# Side-chain swaps in a nanobody designed against plastocyanin

Target, plastocyanin from Dryopteris crassirhizoma: AKVEVGDEVGNFKFYPDSITVSAGEAVEFTLVGETGHNIVFDIPAGAPGTVASELKAASMDENDLLSEDEPSFKAKVSTPGTYTFYCTPHKSANMKGTLTVK

Starting nanobody, numbered sequentially rather than by an antibody scheme: QVQLQESGGGLVQAGGSLRLSCAASGHTSSIYSVGWFRQAPGKEREFVGAILWSSGKTSYADSVKDRFTISRDNAKNTVYLEMNNLKPEDTAVYYCAAEVILGYRGRRLYYQLYWGQGTQVTVSS

Here is the predicted structure of the unmutated complex.
């Protein structure tokens, strides 16, 4: 699956912002436009430790941004469920998406 | 290090206009973007709009586009938020924040956010 992160106009959005994949299927996030973005998964309250570890491994560091030198980031989540991801500096601007793993 | 100071808040009648300023000082050449945010009592902080430092490209929350304009004065290292046709719903503490690029960490950009103290805007009906 592929997701564009931002756009050429400067909107703080993921395209698409709702994705469904099979367990372990990669999602490739690719930066579009001038604005720096990242991808970080929310860890649901009460999530099992294995799920929490999976979501952390699927996330960028909150202080890192995609760059021209490395504009793409691949995430994999194997545990079925519905997960929210966001861009850290633009979370308050509602830059979020949903990943459903079957 | 970057320091931000908001000013220009106050009391204004509905339908009126107000201009907020966000003065940046310190190592301003490292600023990547400046954003405006607002927080009303009992509500989450809400994105208002942002400007990219070098290109001047702007973006806005849907709730304020067509009414609010962000601009930058390069000579004064100051970002402005011009608010027109103000409504009571615009009442909030308004903050500016700077996204500052500190360099690379591996092949990723490494950044930090710096926040101002906020300025109160109150719109009376």
């Amino acid at each position: 699956a592929k997701v564009e992160v931002g756009d050429e106009v400067g909107n703080f959005k993921f395209y698409p912002d709702s994705i469904t994949v099979s367990a372990g299927e990669a999602v490739e996030f690719t930066l579009v436009g001038e604005t720096g973005h990242n991808i970080v998964f929310d860890i649901p309250a009460g999530a099992p430790g294995t799920v929490a570890s999976e979501l952390k491994a699927a996330s960028m560091d909150e202080n890192d941004l995609l760059s021209e030198d490395e504009p793409s980031f691949k995430a994999k989540v194997s545990t079925p469920g519905t997960y929210t991801f966001y861009c850290t500096p633009h979370k308050s601007a509602n830059m979020k998406g949903t990943l459903t793993v079957k | 290090q970057v320091q931000l100071q908001e000013s220009g808040g106050g009391l204004v009648q509905a339908g009126g206009s107000l201009r907020l300023s966000c003065a940046a000082s310190g190592h301003t050449s490292s600023i990547y973007s400046v954003g405006w945010f607002r927080q009303a009592p009992g509500k989450e902080r809400e994105f208002v709009g942002a400007i990219l430092w070098s290109s001047g490209k702007t973006s806005y929350a849907d709730s304020v586009k067509d009414r609010f304009t962000i601009s930058r004065d390069n000579a004064k290292n100051t970002v402005y938020l011009e608010m027109n046709n103000l409504k009571p719903e615009d009442t909030a503490v308004y903050y500016c924040a700077a996204e500052v690029i500190l360099g690379y960490r591996g092949r990723r950009l490494y950044y930090q956010l710096y926040w101002g103290q906020g300025t109160q805007v109150t719109v009376s009906s």

All structures and binding effects described here were computed, and none was measured.

## Contacts across the three CDRs

Trial 1 put glycine in place of Tyr32 (CDR1) and histidine in place of Arg105 (CDR3), and the predicted interface was far less stable than that of the starting design, the first reference. Tyr32 had hydrogen-bonded to the backbone of target Glu34 and Gly36, while Arg105 had formed salt bridges with target Asp61 and Asp64. Histidine is shorter and mostly uncharged, so it probably could not replace those bridges. The variant could not be placed reliably.

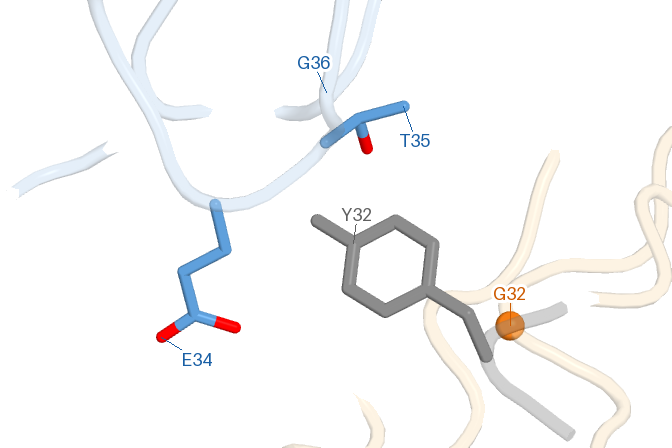
Glycine in place of Tyr32 near target Glu34, Thr35 and Gly36, with the old side chain gray, the new residue orange and the target blue. Here and below, any dashes link polar atoms that lie close in one sampled model; only those that persist from model to model count as bonds in the text.

In trial 2, with tryptophan in place of Leu52 (CDR2) and lysine in place of Tyr104 (CDR3), the complex was expected to be less stable. Leu52 had rested against target Glu34, and Tyr104 had grazed target Ser67 and Asp69. No dependable binding geometry emerged, leaving the cause open.

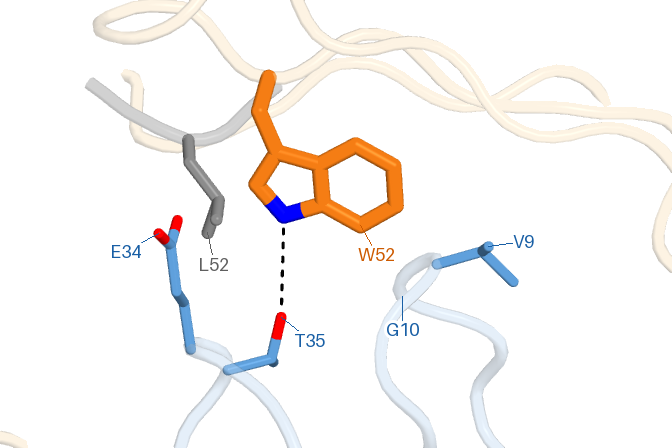
Tryptophan in place of Leu52 beside target Val9, Gly10, Glu34 and Thr35.

Trial 3 introduced glutamine in place of Tyr110 and leucine in place of Tyr111, both in CDR3, and predicted binding went down. Both tyrosines had lain against target Asn63, and Tyr111 also covered target Leu65 and Pro89 and hydrogen-bonded to the Glu62 backbone. Leucine has neither the ring nor the hydroxyl for that role, a possible cause, although the variant's position was uncertain.

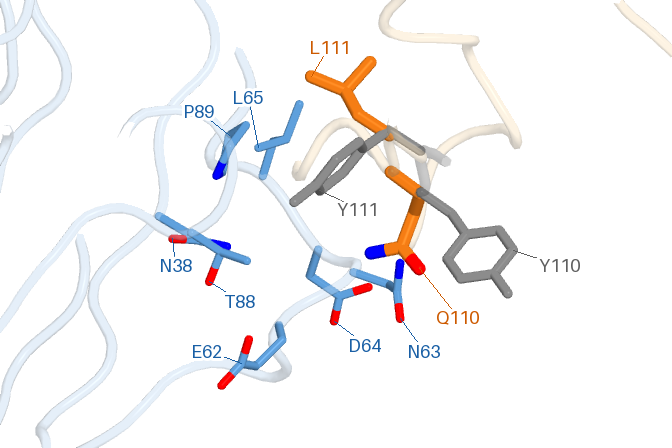
Glutamine in place of Tyr110 and leucine in place of Tyr111, overlaid on the reference pose near target Glu62, Asn63, Leu65 and Pro89.

The modelled interface was less stable after trial 4, which placed threonine at Ser55 and arginine at Ser59 in CDR2. Ser55 had hydrogen-bonded to target Glu34, and Ser59 had just reached target Gly10 and Phe12. Larger side chains may have crowded this edge, but there was no reliable pose to confirm it.

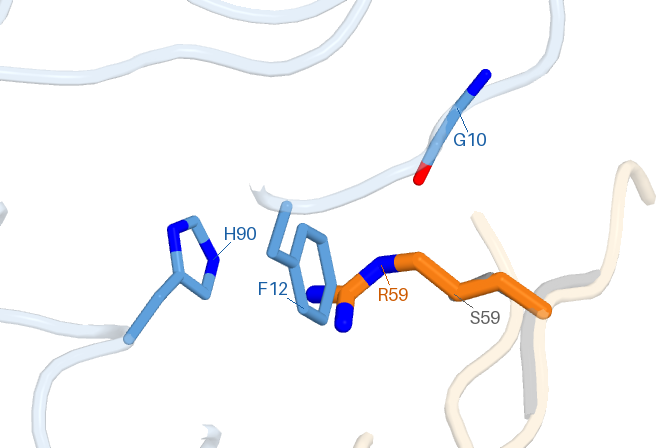
Arginine in place of Ser59, overlaid on the reference pose near target Gly10, Phe12 and His90.

Given arginine in place of Lys57 (CDR2) and tryptophan in place of Leu109 (CDR3), the trial 5 binder was expected to form a much less stable complex. Lys57 had hydrogen-bonded to the backbone of target Glu8. Leu109 had paired backbones with target Leu65 and leaned on target Ser67, where an indole may be too bulky. This variant also lacked a trustworthy pose.

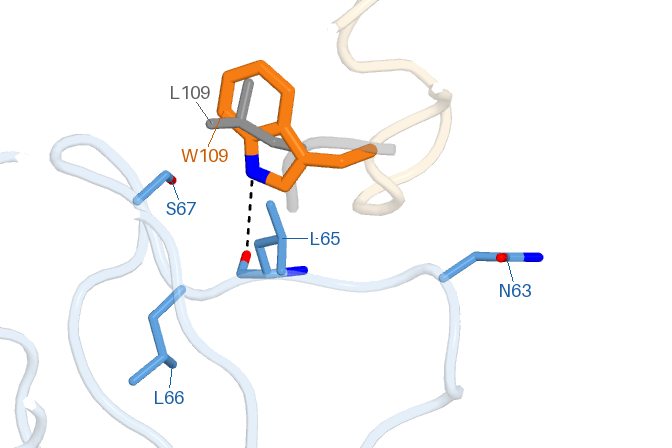
Tryptophan in place of Leu109 beside target Asn63, Leu65, Leu66 and Ser67.

## The CDR3 loop and its neighbours

With valine in place of Glu99 and alanine in place of Val100 at the base of CDR3, predicted binding went up in trial 6. Glu99 had skirted target Gly36, Leu65, Pro89 and His90. Neither new residue made a persistent contact, so contacts do not explain the gain, though removing a carboxylate from beside a largely nonpolar patch may have helped. This design became the reference.

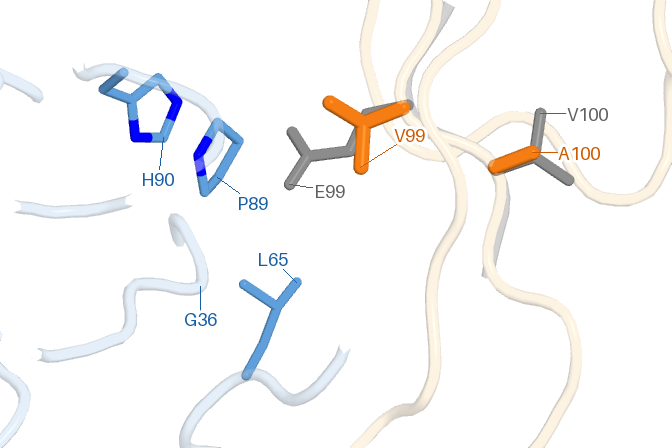
Valine in place of Glu99 and alanine in place of Val100 near target Gly36, Leu65, Pro89 and His90.

In trial 7, the interface with aspartate in place of Arg105 and proline in place of Leu109 was predicted to be far less stable. Arg105 had bridged to target Asp61 and Asp64, which would be expected to repel an aspartate. Proline also constrained the binder where it had paired with target Leu65. Without a credible pose, the two effects could not be separated.

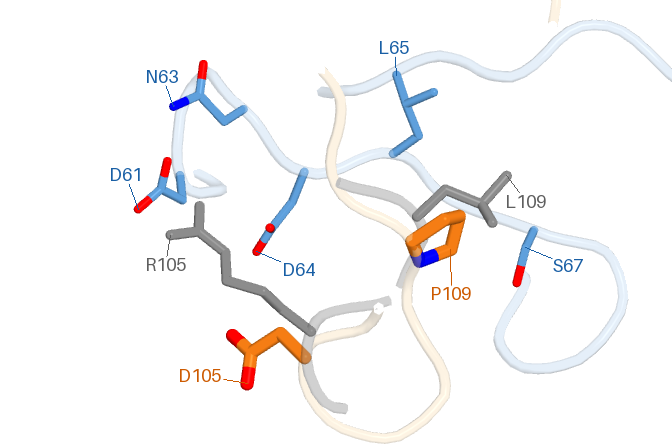
Aspartate in place of Arg105 and proline in place of Leu109 near target Asp61, Asp64, Leu65 and Ser67.

Once the binder acquired tryptophan in place of Leu52 and serine in place of Lys57 in trial 8, the computed complex was less stable. Trp52 left target Glu34 to lie against Phe12 and Thr35, hydrogen-bonding to the latter. Ser57 lost the lysine's bond to the target Glu8 backbone and its contact with Val9, probably for lack of reach. The new aromatic contacts apparently did not compensate.

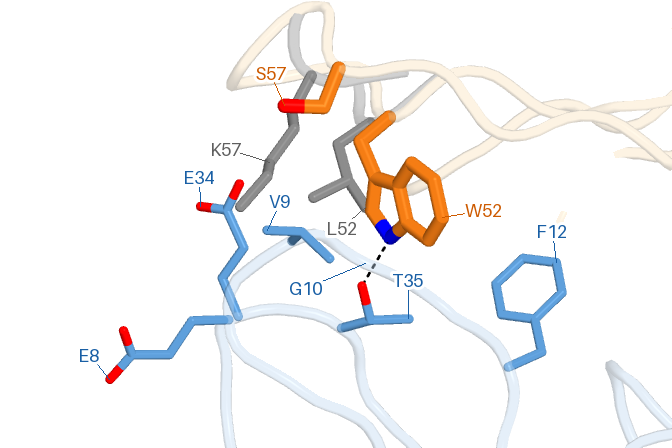
Tryptophan in place of Leu52 and serine in place of Lys57 near target Glu8, Val9, Phe12, Glu34 and Thr35.

Trial 9 combined aspartate in place of Tyr32 with glycine in place of Arg107 (CDR3), and predicted binding rose. Asp32 gave up the tyrosine's hydrogen bonds, while Gly107 kept the backbone bond to target Ser67 but lost Asp69 and Glu70. Elsewhere, binder Tyr111 lost its bonds to target Asn63, but framework Phe37 and Trp115 gained contacts with target Ala93 and Ser92, respectively, and binder Arg108 bonded to the target Glu70 backbone. The gain may therefore reflect a resettling of the whole binder. Both swaps entered the reference.

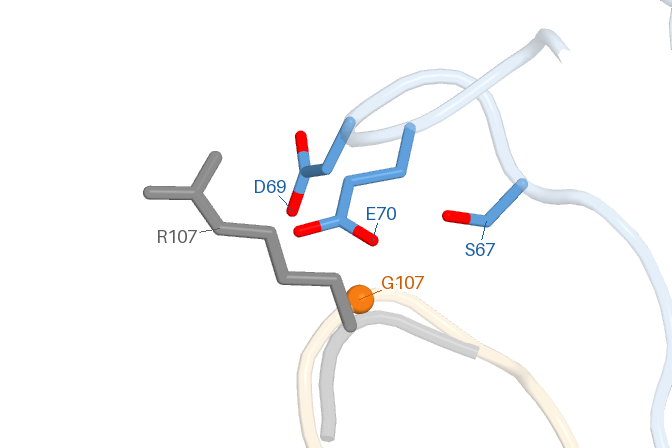
Glycine in place of Arg107 beside target Ser67, Asp69 and Glu70.

Methionine in place of Leu52 and arginine in place of Ser59 gave a less stable modelled interface in trial 10. Met52 moved from target Glu34 to Thr35, and Arg59 added a hydrogen bond to target Asn11, which the serine had only leaned on. Binder Tyr111 gained contacts, but Trp115 lost target Ser92, suggesting that gains at one spot cost fit at another.

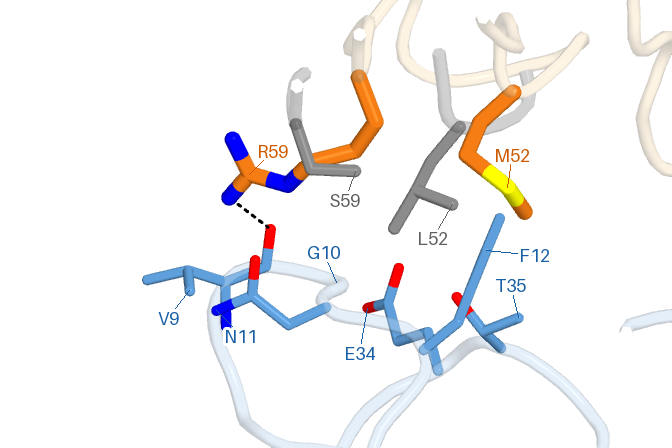
Methionine in place of Leu52 and arginine in place of Ser59 near target Asn11, Phe12, Glu34 and Thr35.

## The target's acidic loop and the Pro89 patch

With valine in place of Tyr111 and isoleucine in place of Leu113 in CDR3, the trial 11 complex was expected to be far less stable. Tyr111 had bonded to the target Glu62 backbone and spanned Asn63, Leu65 and Pro89, whereas Leu113 had only brushed Pro89. No reliable pose was found. As in trial 3, a small aliphatic residue probably could not stand in for Tyr111.

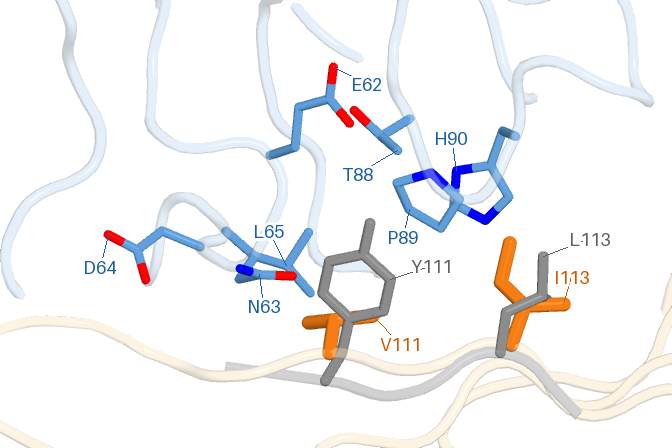
Valine in place of Tyr111 and isoleucine in place of Leu113, overlaid on the reference pose near target Glu62, Asn63, Leu65 and Pro89.

Trial 12 tested alanine in place of Arg105 and lysine in place of Arg108 in CDR3, and predicted binding fell sharply. Ala105 lost the salt bridge to target Asp64. Lys108 kept the bridge to target Glu70 but lost the bond to its backbone and the contacts with Leu65 and Leu66. Arginine's broad guanidinium group seemed to supply more than charge here.

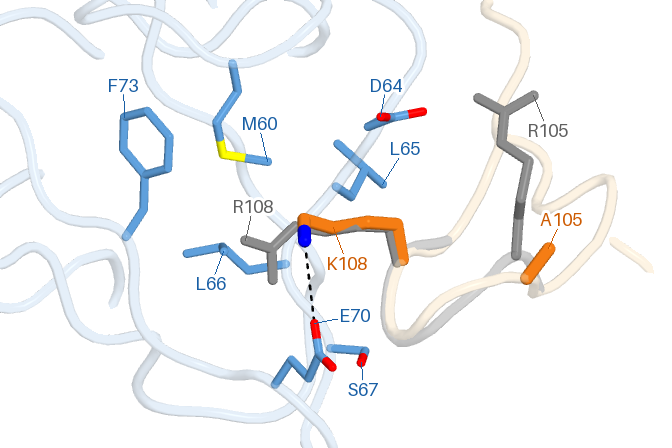
Alanine in place of Arg105 and lysine in place of Arg108 near target Met60, Asp64, Leu65, Leu66 and Glu70.

The computed interface was much less stable in trial 13, with tryptophan in place of both Thr58 (CDR2) and Val99. Position 58 still only grazed target Val9. Val99 had by now settled against target Pro89, and Trp99 added Phe12, His90 and a bond to the Pro89 backbone. However, binder Phe37 and Arg108 lost contacts, suggesting that the added bulk displaced the binder.

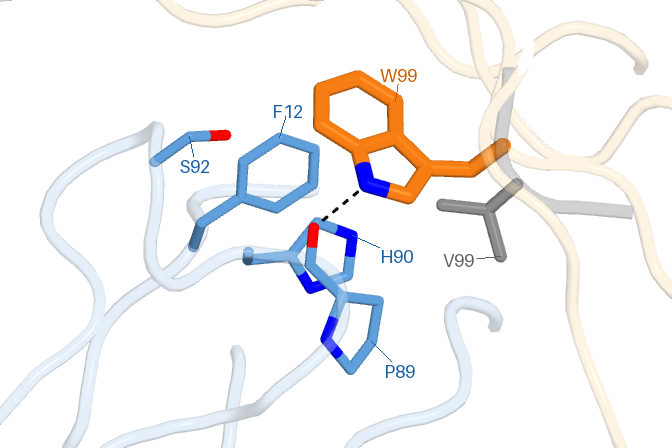
Tryptophan in place of Val99 near target Phe12, Pro89, His90 and Ser92.

A binder carrying serine in place of Asp32 and asparagine in place of Arg108 was expected to form a far less stable complex in trial 14. Ser32 lost the aspartate's faint contacts with target Glu34 to Gly36. Short, neutral Asn108 still touched target Asp64 and Leu65 but no longer reached Met60, Leu66 or Glu70, which was probably the greater cost. Binder Trp115 also left target Ser92.

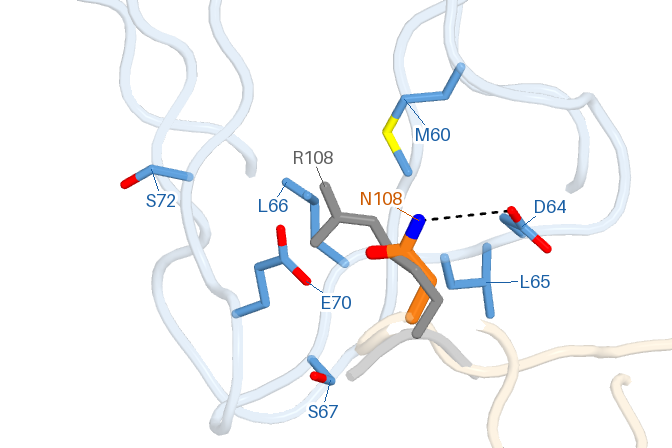
Asparagine in place of Arg108 near target Met60, Asp64, Leu65, Leu66 and Glu70.

For trial 15, with phenylalanine in place of Leu102 (CDR3) and proline in place of Leu109, predicted binding went down. Position 102 made no lasting contact either way. Pro109 kept the backbone bond to target Leu65 and the contacts with Leu65 and Ser67, so proline alone may not account for the lost pose in trial 7. Neighbouring Arg108 did lose target Leu66 and the Glu70 backbone, perhaps because the loop stiffened.

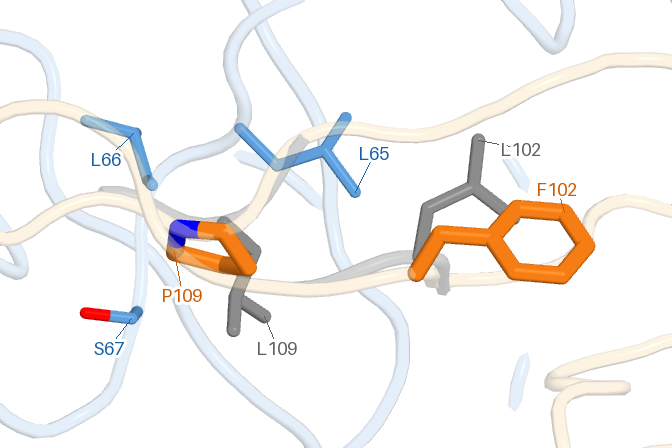
Phenylalanine in place of Leu102 and proline in place of Leu109, with target Leu65, Leu66 and Ser67.

## The CDR2 and CDR3 flanks

After leucine in place of Thr58 and alanine in place of Ser59 in trial 16, the modelled interface was far less stable. Position 58 remained marginal to target Val9, and Ala59 traded contact with target Asn11 for a light touch on Gly10. Binder Tyr111 even regained a backbone bond to target Asn63. These small changes do not explain so large a loss.

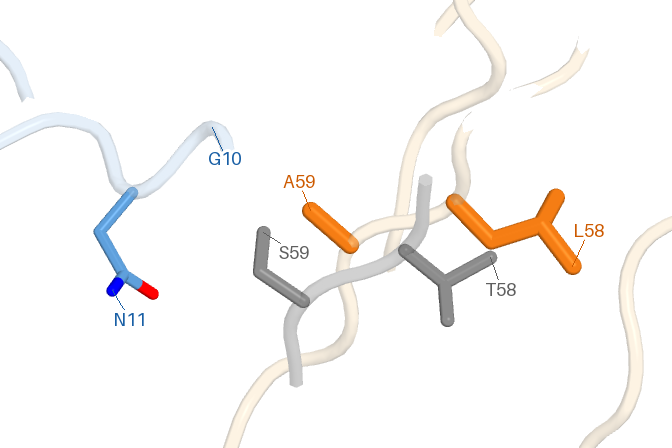
Leucine in place of Thr58 and alanine in place of Ser59 near target Gly10 and Asn11.

With arginine in place of Gly107 and serine in place of Tyr110, the trial 17 complex was expected to be more stable. Restored Arg107 kept the backbone bond to target Ser67, bonded to the Asp69 backbone and lay along Asp69 and Glu70, an acidic surface suited to its charge. Ser110 largely withdrew from target Asn63, while binder Leu52, Ser54 and Tyr104 gained contacts. Both swaps passed into the reference, suggesting that the gain in trial 9 had not required glycine.

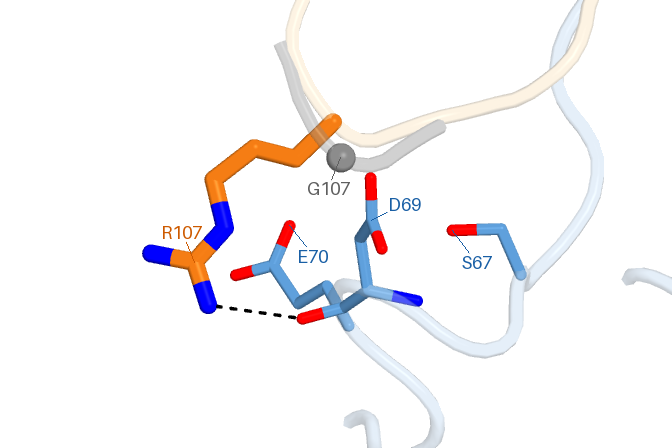
Arginine in place of Gly107 beside target Ser67, Asp69 and Glu70.

Trial 18 used asparagine in place of Ser55 and histidine in place of Val99, and predicted binding dropped steeply. Asn55 bonded to the target Val9 backbone instead of Glu34, and His99 touched target Pro89 as valine had. Binder Leu52 lost target Glu34, Lys57 lost Glu8 and Arg108 lost Leu66, so the larger residues probably unsettled both loops.

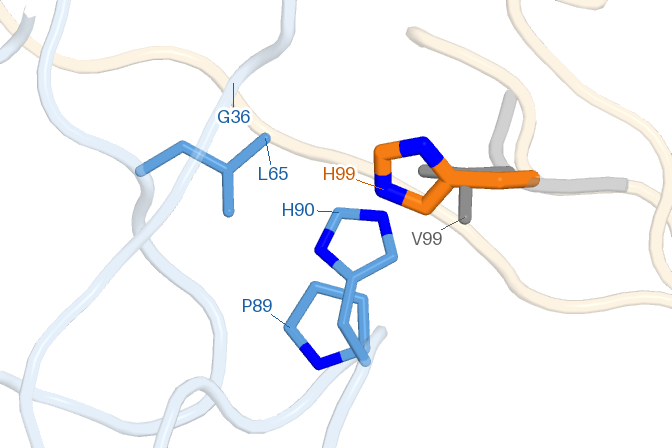
Histidine in place of Val99 near target Gly36, Leu65, Pro89 and His90.

## The overall interface

The best design came from trial 17. It differed from the start at Asp32, Val99, Ala100 and Ser110, and was predicted to bind far better, with a confidently modelled interface.

Final sequence: QVQLQESGGGLVQAGGSLRLSCAASGHTSSIDSVGWFRQAPGKEREFVGAILWSSGKTSYADSVKDRFTISRDNAKNTVYLEMNNLKPEDTAVYYCAAVAILGYRGRRLSYQLYWGQGTQVTVSS

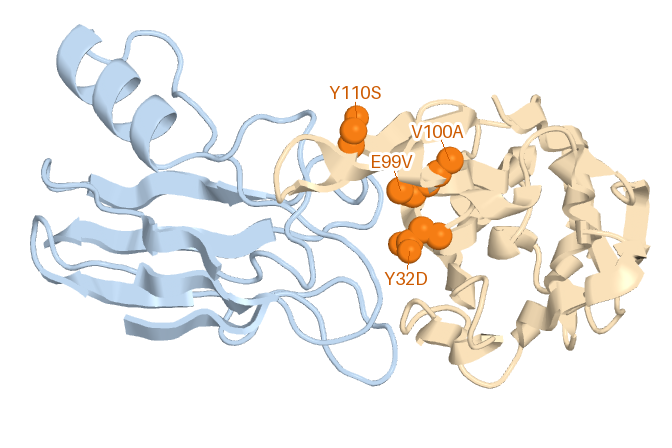
The final complex, with the target pale blue, the binder pale orange and side chains differing from the start shown as orange spheres.

Because swaps were always paired, preferences at single positions remain inferences. The predictions favored arginines at binder positions 105, 107 and 108, facing target Asp64, Asp69 and Glu70, with Arg108 also lying across Met60, Leu65 and Leu66. They favored Leu109 pairing with the target Leu65 backbone, and tyrosine at 111 spanning target Asn63, Leu65 and Pro89.

In CDR2, they favored Leu52 against target Gly10, Phe12 and Glu34, serines at 54 and 55 bonding to Glu34, and Lys57 reaching the Glu8 backbone. Compact, nonpolar Val99 suited target Pro89, while framework Phe37, Phe47 and Trp115 together covered target Phe12, Ser92 and Ala93. The tyrosines at 32 and 110 were dispensable.

The predictions disfavored designs that replaced Arg105, Arg108 or Tyr111, enlarged residues 52, 55 or 109, put a ring at 99, or altered Thr58 or Ser59. New local contacts were a poor guide when established ones were lost elsewhere.